# Shaping a minibinder against a phage protein

Our target is a protein from an Ounavirinae phage, or possibly one domain of it.

Target sequence: MKDLIEKHERPIYLLYKPRKTLYYVSSTGIMIKQNDDLWVTGASYISTADGKVYARPYEMFNKENWEVLDRKQALEMIKKGEITL

Starting binder, 88 residues: DLRKKVRVTITPEKLSGNEYRLSLRAEGVASDKQFRLYSLVEVYSDLISDALESPDDFKFLIKLLVKKIKRVLEGLDVDIEVKFKSNQ

Predicted structure:
Amino acid sequence: MKDLIEKHERPIYLLYKPRKTLYYVSSTGIMIKQNDDLWVTGASYISTADGKVYARPYEMFNKENWEVLDRKQALEMIKKGEITL
Amino acid sequence: DLRKKVRVTITPEKLSGNEYRLSLRAEGVASDKQFRLYSLVEVYSDLISDALESPDDFKFLIKLLVKKIKRVLEGLDVDIEVKFKSNQ
Repeated sequence: MKDLIEKHERPIYLLYKPRKTLYYVSSTGIMIKQNDDLWVTGASYISTADGKVYARPYEMFNKENWEVLDRKQALEMIKKGEITL
Repeated sequence: DLRKKVRVTITPEKLSGNEYRLSLRAEGVASDKQFRLYSLVEVYSDLISDALESPDDFKFLIKLLVKKIKRVLEGLDVDIEVKFKSNQ
């Protein structure tokens, strides 16, 4: 998932498939402090449903549950009622 | 005051060429909720970029954004205005 997100041309959207929730990626390559002074890279993202902002390490995105979309794909899913809003 | 009145203005602004930007002014909103409103505006400004030549899509996205703002401000007396800038 790291390469899919970091190498994708902006804007980047993320679909969480189990709930059909859609997110707008606000930042990539952010440093997230783990326990014991370990730092890992990740992304921050904004819920299209309620504007809440989240962040997680890239390793916490998996292809089974997450899909990377471009703007056109994201808009089409919203229009088709395929996104939980 | 238990029922605080809140005014939110959403301004679609035509930039050069065929680009639009949404801006937001929110009066009487606590800073944590204001951050969420600006975050929503960031997302929906991006989505609207793909809807520029579709008045139905543009209208749909604005209505959706207004609905989401109302939910963030649930429990307040909210007046939301959509004010277009310069000649449209």

The site on the target combines strand residues, including Tyr13, Tyr24 and Ile46, a loop from Thr48 to Asp50, and a helical face bearing Arg71, Leu75, Ile78 and Lys79. The binder meets it with two helices.

Every structure and binding effect here is computed, not measured. Each trial changes the template, our best design so far. Residues belong to the binder unless I assign them to the target.

## 1. Positions 36, 46 and 50

We begin with histidine in place of Arg36, tryptophan in place of Asp46 and tyrosine in place of Asp50. The prediction is a large loss in affinity. His36 loses the hydrogen bond to the target's Asp50 backbone. Trp46 bonds to target Tyr24, but gives up the bond to target Tyr13 and the salt bridge to target Arg71. Tyr50 additionally reaches target Lys72, apparently without compensating.

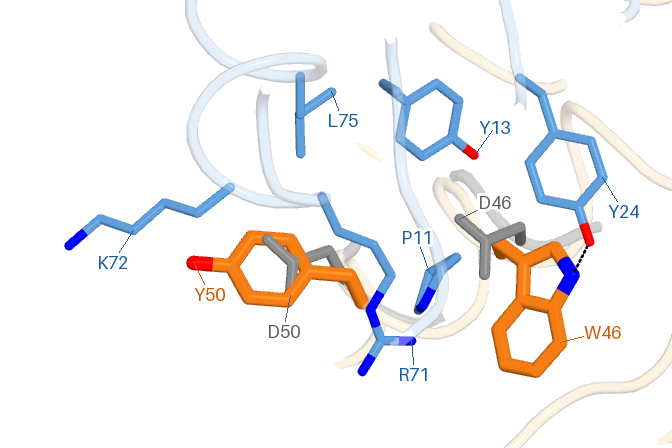
Tryptophan in place of Asp46 and tyrosine in place of Asp50, old side chains gray and new ones orange, with target Tyr13, Tyr24, Arg71 and Leu75 in blue. Throughout, dashed lines are the polar contacts of just the one model drawn; the description keeps to bonds found in a majority of the models.

## 2. Positions 35, 39 and 47

With tryptophan in place of Phe35, aspartate in place of Ser39 and valine in place of Leu47, the binder plausibly binds far worse in the model. Trp35 leaves target Val53, while Val47 trades target Ile78 for Leu75. Asp39 adds target Gly51, but sets a charge against the target's greasy Ile46, which may be costly.

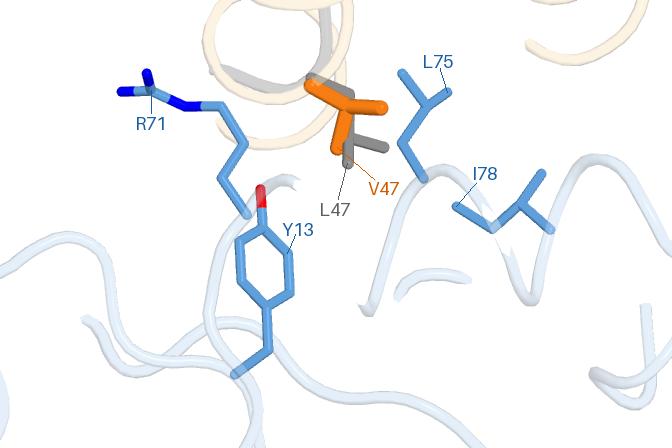
Valine in place of Leu47, with target Tyr13, Leu75 and Ile78.

## 3. Positions 43, 60 and 61

Threonine in place of Val43, valine in place of Phe60 and phenylalanine in place of Leu61 make a much weaker predicted binder. Thr43 loses target Ile46, and Val60 no longer reaches target Ile78 and Lys79. Phe61 picks up both, so covering them from next door seems insufficient here.

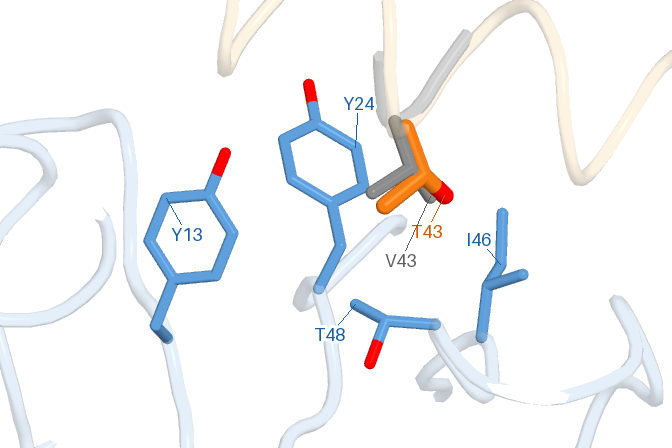
Threonine in place of Val43, with target Tyr24, Ile46 and Thr48.

## 4. Positions 49, 50 and 68

With glutamate in place of Ser49, leucine in place of Asp50 and leucine in place of Lys68, the modelled complex seems more tightly bound. Serine only grazed target Arg71, whereas glutamate forms a salt bridge. Leu50 adds target Lys72 to its contacts with Arg71 and Leu75, and probably suits that leucine and the long hydrocarbon stems of the basic residues. Leu68 surrenders the bond to the target's Leu85 backbone. We cannot divide the credit, and all three changes enter the template.

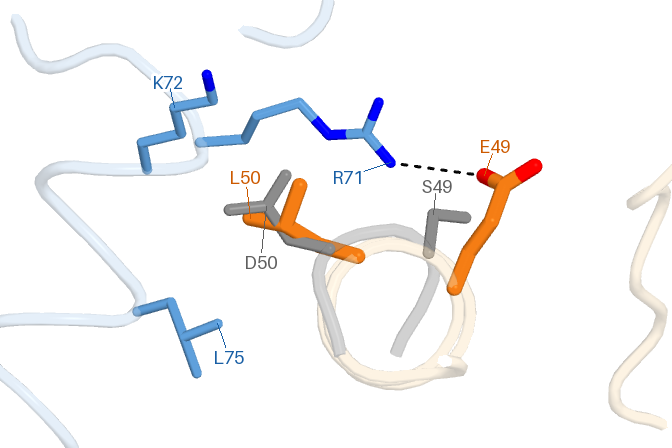
Leucine in place of Asp50 and glutamate in place of Ser49, with target Arg71, Lys72 and Leu75.

## 5. Positions 46, 60 and 61

Now take glutamate in place of Asp46, leucine in place of Phe60 and alanine in place of Leu61. All told, this variant is predicted to bind more weakly. Glu46 keeps the salt bridge but loses the bond to target Tyr13. Leu60 lets go of target Ile78, and Ala61 of target Leu75, suggesting that the second helix needs its hydrophobic bulk.

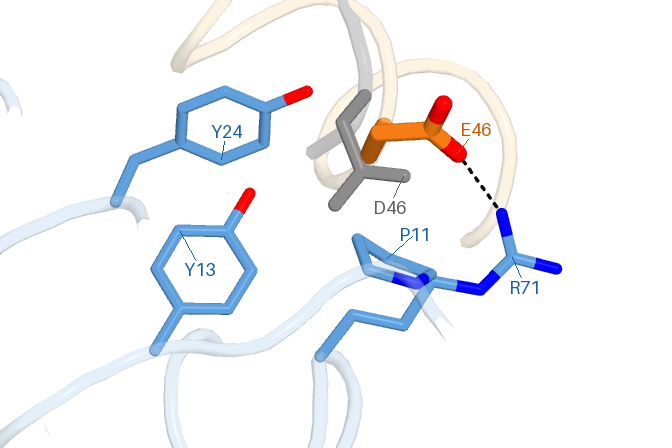
Glutamate in place of Asp46, with target Pro11, Tyr13 and Arg71.

## 6. Positions 35, 42 and 68

Proline in place of Phe35, arginine in place of Glu42 and phenylalanine in place of Leu68 are together predicted to be very detrimental to binding. Arg42 gains a bond to the target's Ser26 backbone, and Phe68 settles against target Ala49 and Leu85. But Pro35 loses target Val53, and proline, lacking an amide hydrogen, may also disturb the helix.

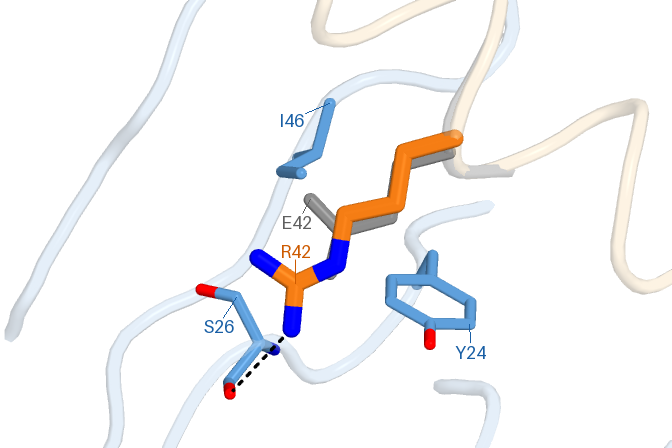
Arginine in place of Glu42, with target Tyr24, Ser26 and Ile46.

## 7. Positions 39, 57 and 60

We put tyrosine in place of each of Ser39, Asp57 and Phe60, and compute a loss in affinity. Tyr39 extends to target Val53. Tyr57, however, turns the salt bridge with target Lys79 into a hydrogen bond, and Tyr60 only brushes target Ile78 and Lys79. That loosening on the target's helix may outweigh the added reach.

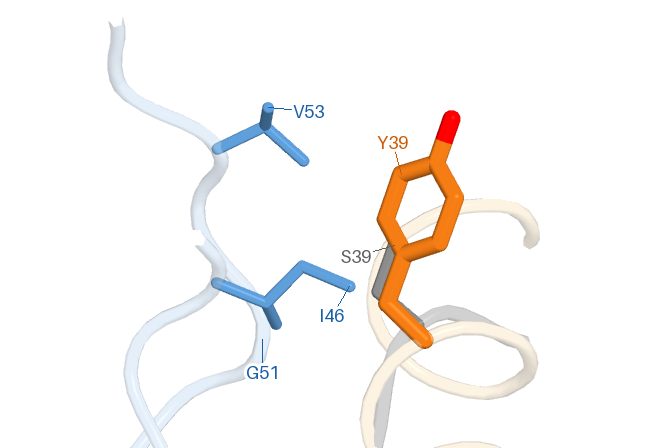
Tyrosine in place of Ser39, with target Ile46, Gly51 and Val53.

## 8. Positions 35, 40 and 47

With isoleucine in place of Phe35, asparagine in place of Leu40 and alanine in place of Leu47, the binder is expected to bind far worse. It cannot be placed reliably, so the new contacts are unknown. The original residues cover target Val53, Asp50, Gly51, Tyr13 and Leu75, and smaller or more polar replacements may remove too much hydrophobic surface.

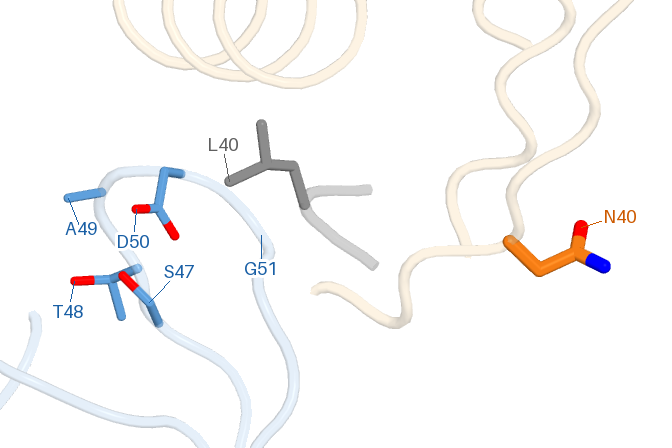
Asparagine in place of Leu40, laid onto the template's pose, with target residues Ser47 to Gly51.

## 9. Positions 46, 57 and 71

Tyrosine in place of Asp46, tryptophan in place of Asp57 and leucine in place of the binder's Arg71 give a weaker predicted binder. The new rings add contact with target Tyr24 and Leu75, but the salt bridges to target Arg71 and Lys79 go, as does the bond to target Tyr13. Leu71 loses an already faint contact. Aromatic surface seems a poor exchange for these polar partnerships.

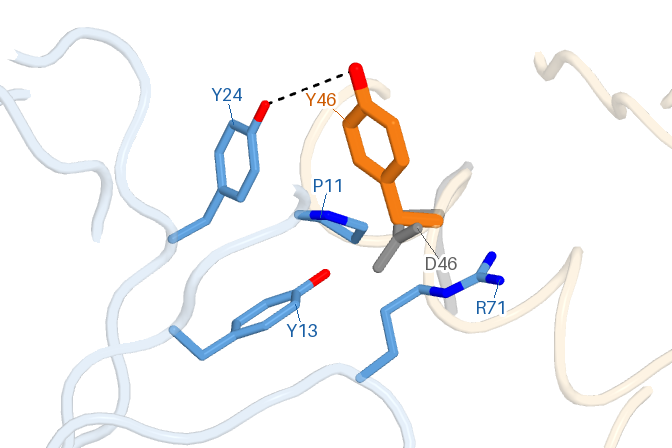
Tyrosine in place of Asp46, with target Pro11, Tyr13, Tyr24 and Arg71.

## 10. Positions 36, 64 and 68

With lysine in place of Arg36, glutamate in place of Leu64 and phenylalanine in place of Leu68, the modelled complex seems much more loosely bound. Lys36 keeps the charge but misses the target's Asp50 backbone. Glu64 abandons target Leu85, an unlikely partner for a carboxylate, while Phe68 rests against target Ala49.

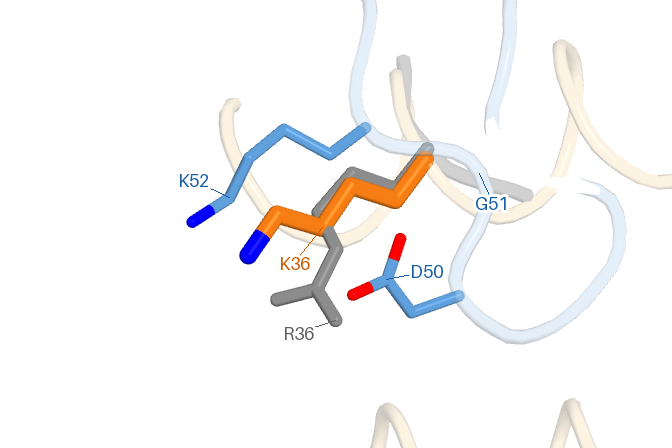
Lysine in place of Arg36, with target Asp50, Gly51 and Lys52.

## 11. Positions 40, 44 and 50

Next come methionine in place of Leu40, lysine in place of Tyr44 and lysine in place of Leu50. Overall, the variant is predicted to bind far more weakly, and no trustworthy arrangement emerges. The template offers clues: Leu40 and Tyr44 hold the target's loop, and a lysine at 50 would face like charges on target Arg71 and Lys72.

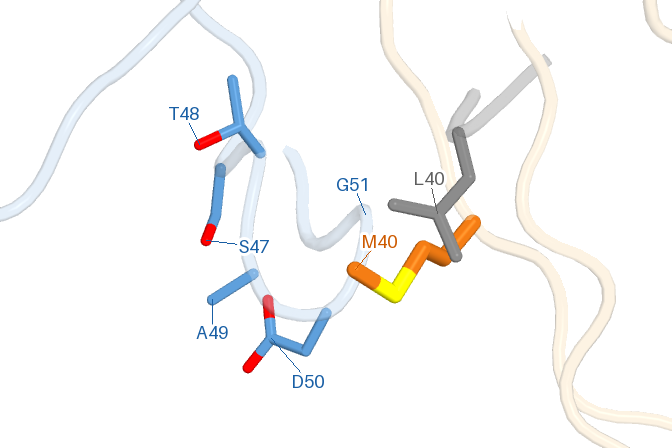
Methionine in place of Leu40, with target residues Ser47 to Gly51.

## 12. Positions 39, 40 and 50

Leucine in place of Ser39, serine in place of Leu40 and glutamine in place of Leu50 are likely very harmful to predicted binding. Again the binder's position is uncertain. Leucines facing the target's Gly51 and Leu75 have turned polar, and the larger residue at 39 might crowd target Ile46, but these are inferences.

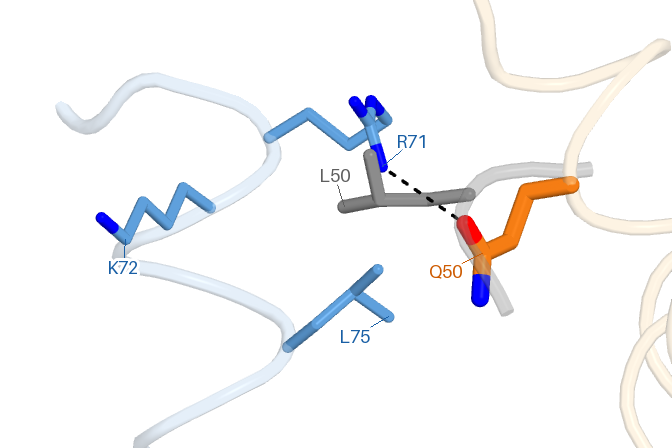
Glutamine in place of Leu50, with target Arg71, Lys72 and Leu75.

## 13. Positions 44, 49 and 64

For leucine in place of Tyr44, phenylalanine in place of Glu49 and alanine in place of Leu64, we compute a large loss in affinity. Leu44 cannot make the tyrosine's bond to the target's Thr48 backbone, Phe49 cannot form a salt bridge with target Arg71, and Ala64 hardly reaches target Leu85. Any of these could contribute.

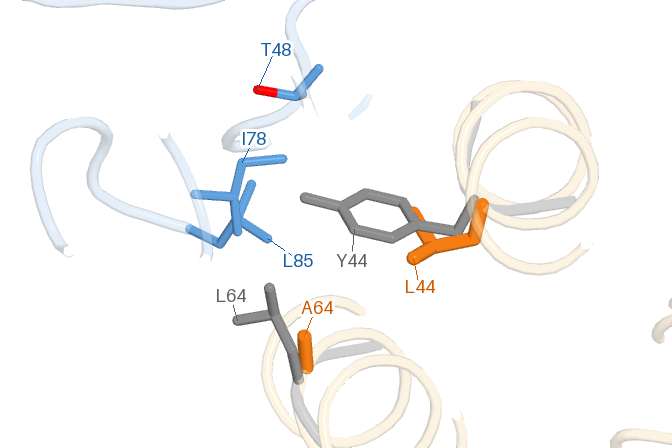
Leucine in place of Tyr44 and alanine in place of Leu64, with target Thr48, Ile78 and Leu85.

## 14. Positions 36, 50 and 68

With lysine in place of both Arg36 and Leu50, and phenylalanine in place of Leu68, the binder plausibly binds much worse in the model. Lys36 again lacks the bond to the target's Asp50 backbone. Lys50 stays beside target Arg71 but leaves Lys72 and Leu75, consistent with charge repulsion. Phe68 reaches target Ala49 and Leu85 without rescuing the design.

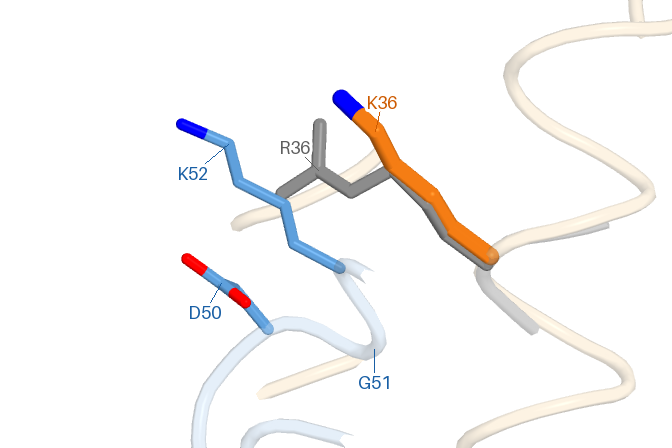
Lysine in place of Arg36, with target Asp50, Gly51 and Lys52.

## 15. Positions 40, 47 and 50

Asparagine in place of Leu40, tyrosine in place of Leu47 and aspartate in place of Leu50 yield a far weaker predicted binder, with no dependable placement. The starting design docks with Asp50, so suspicion falls more on polarity at 40, or on a ring crowding target Tyr13 and Leu75 at 47.

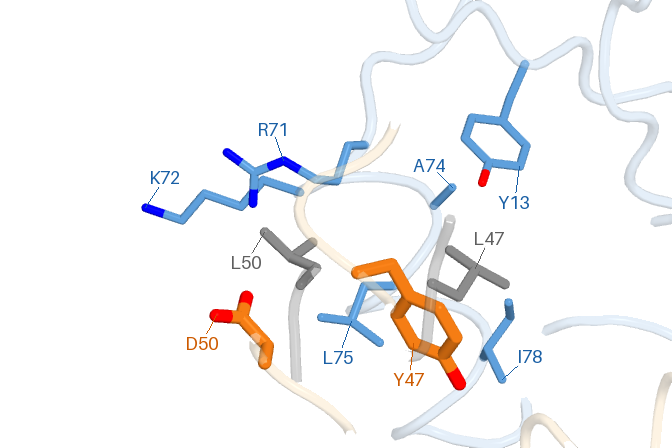
Tyrosine in place of Leu47 and aspartate in place of Leu50, with target Tyr13, Arg71, Lys72 and Leu75.

## 16. Positions 36, 43 and 49

With asparagine in place of Arg36, serine in place of Val43 and glutamine in place of Glu49, the modelled complex seems more loosely bound. Asn36 appears too short to bond to the target's loop, Ser43 loses target Thr48, and neutral Gln49 forfeits its salt bridge. The unchanged Asp46 also shifts, leaving target Tyr13 and Arg71 to bond with target Tyr24.

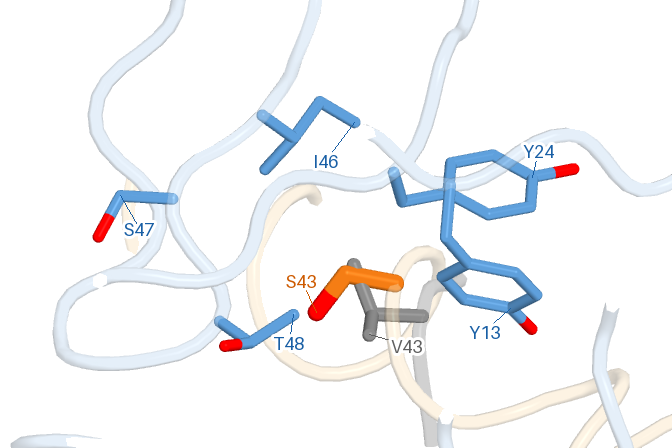
Serine in place of Val43, with target Tyr24, Ile46 and Thr48.

## 17. Positions 36, 43 and 46

Take glutamine in place of Arg36, alanine in place of Val43 and glutamine in place of Asp46. Taken together, the variant is predicted to bind more strongly. Gln36 preserves the bond to the target's Asp50 backbone. Ala43 loses target Thr48 but keeps Tyr24 and Ile46, and its backbone bonds to target Tyr13, perhaps because a methyl group allows a closer approach. Gln46 gives up its own bond to that tyrosine and replaces the salt bridge to target Arg71 with a hydrogen bond, so charge here appears dispensable. All three changes are kept, their separate effects unknown.

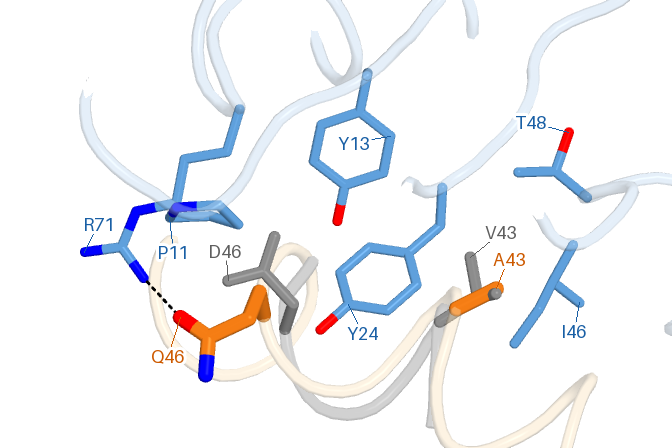
Glutamine in place of Asp46 and alanine in place of Val43, with target Tyr13, Tyr24, Ile46 and Arg71.

## What this target wants

The best design combines the changes from trials 4 and 17. It has a confidently modelled interface and is predicted to bind far better than the start.

Final sequence: DLRKKVRVTITPEKLSGNEYRLSLRAEGVASDKQFQLYSLVEAYSQLIELALESPDDFKFLIKLLVKLIKRVLEGLDVDIEVKFKSNQ

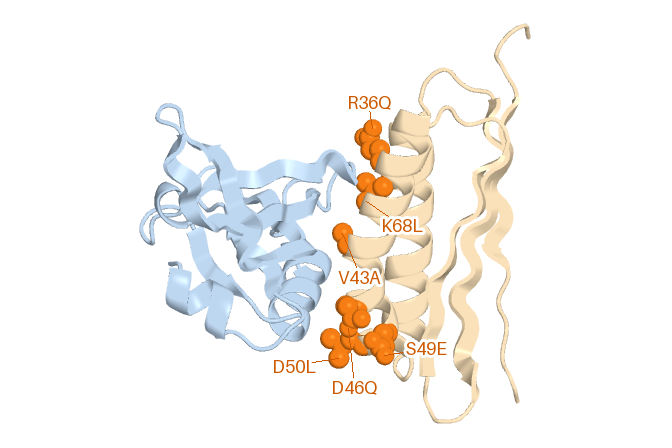
The final complex, target pale blue and binder pale orange, with side chains that differ from the start as orange spheres.

Because changes always come in groups, each preference is an inference. The predictions favor a hydrophobic framework: Phe35 against target Val53, Leu40 against the target's loop, Leu47, Leu50, Phe60 and Leu61 along the target's helix, and Leu64 against target Leu85. Near target Ile46 they favor small residues, serine at 39 and alanine at 43.

They also favor well-placed polar groups. Glutamine or arginine at 36 and tyrosine at 44 bond to the loop's backbone. Gln46 and Glu49 engage target Arg71, and Asp57 pairs with target Lys79.

The predictions argue against shrinking the hydrophobic residues of that framework or making them polar, and against aromatic rings at 46 or 57, lysine at 36 or 50, and phenylalanine at 68. Extra contact alone does not earn a better prediction; chemistry matched to each patch of the target seems to matter more.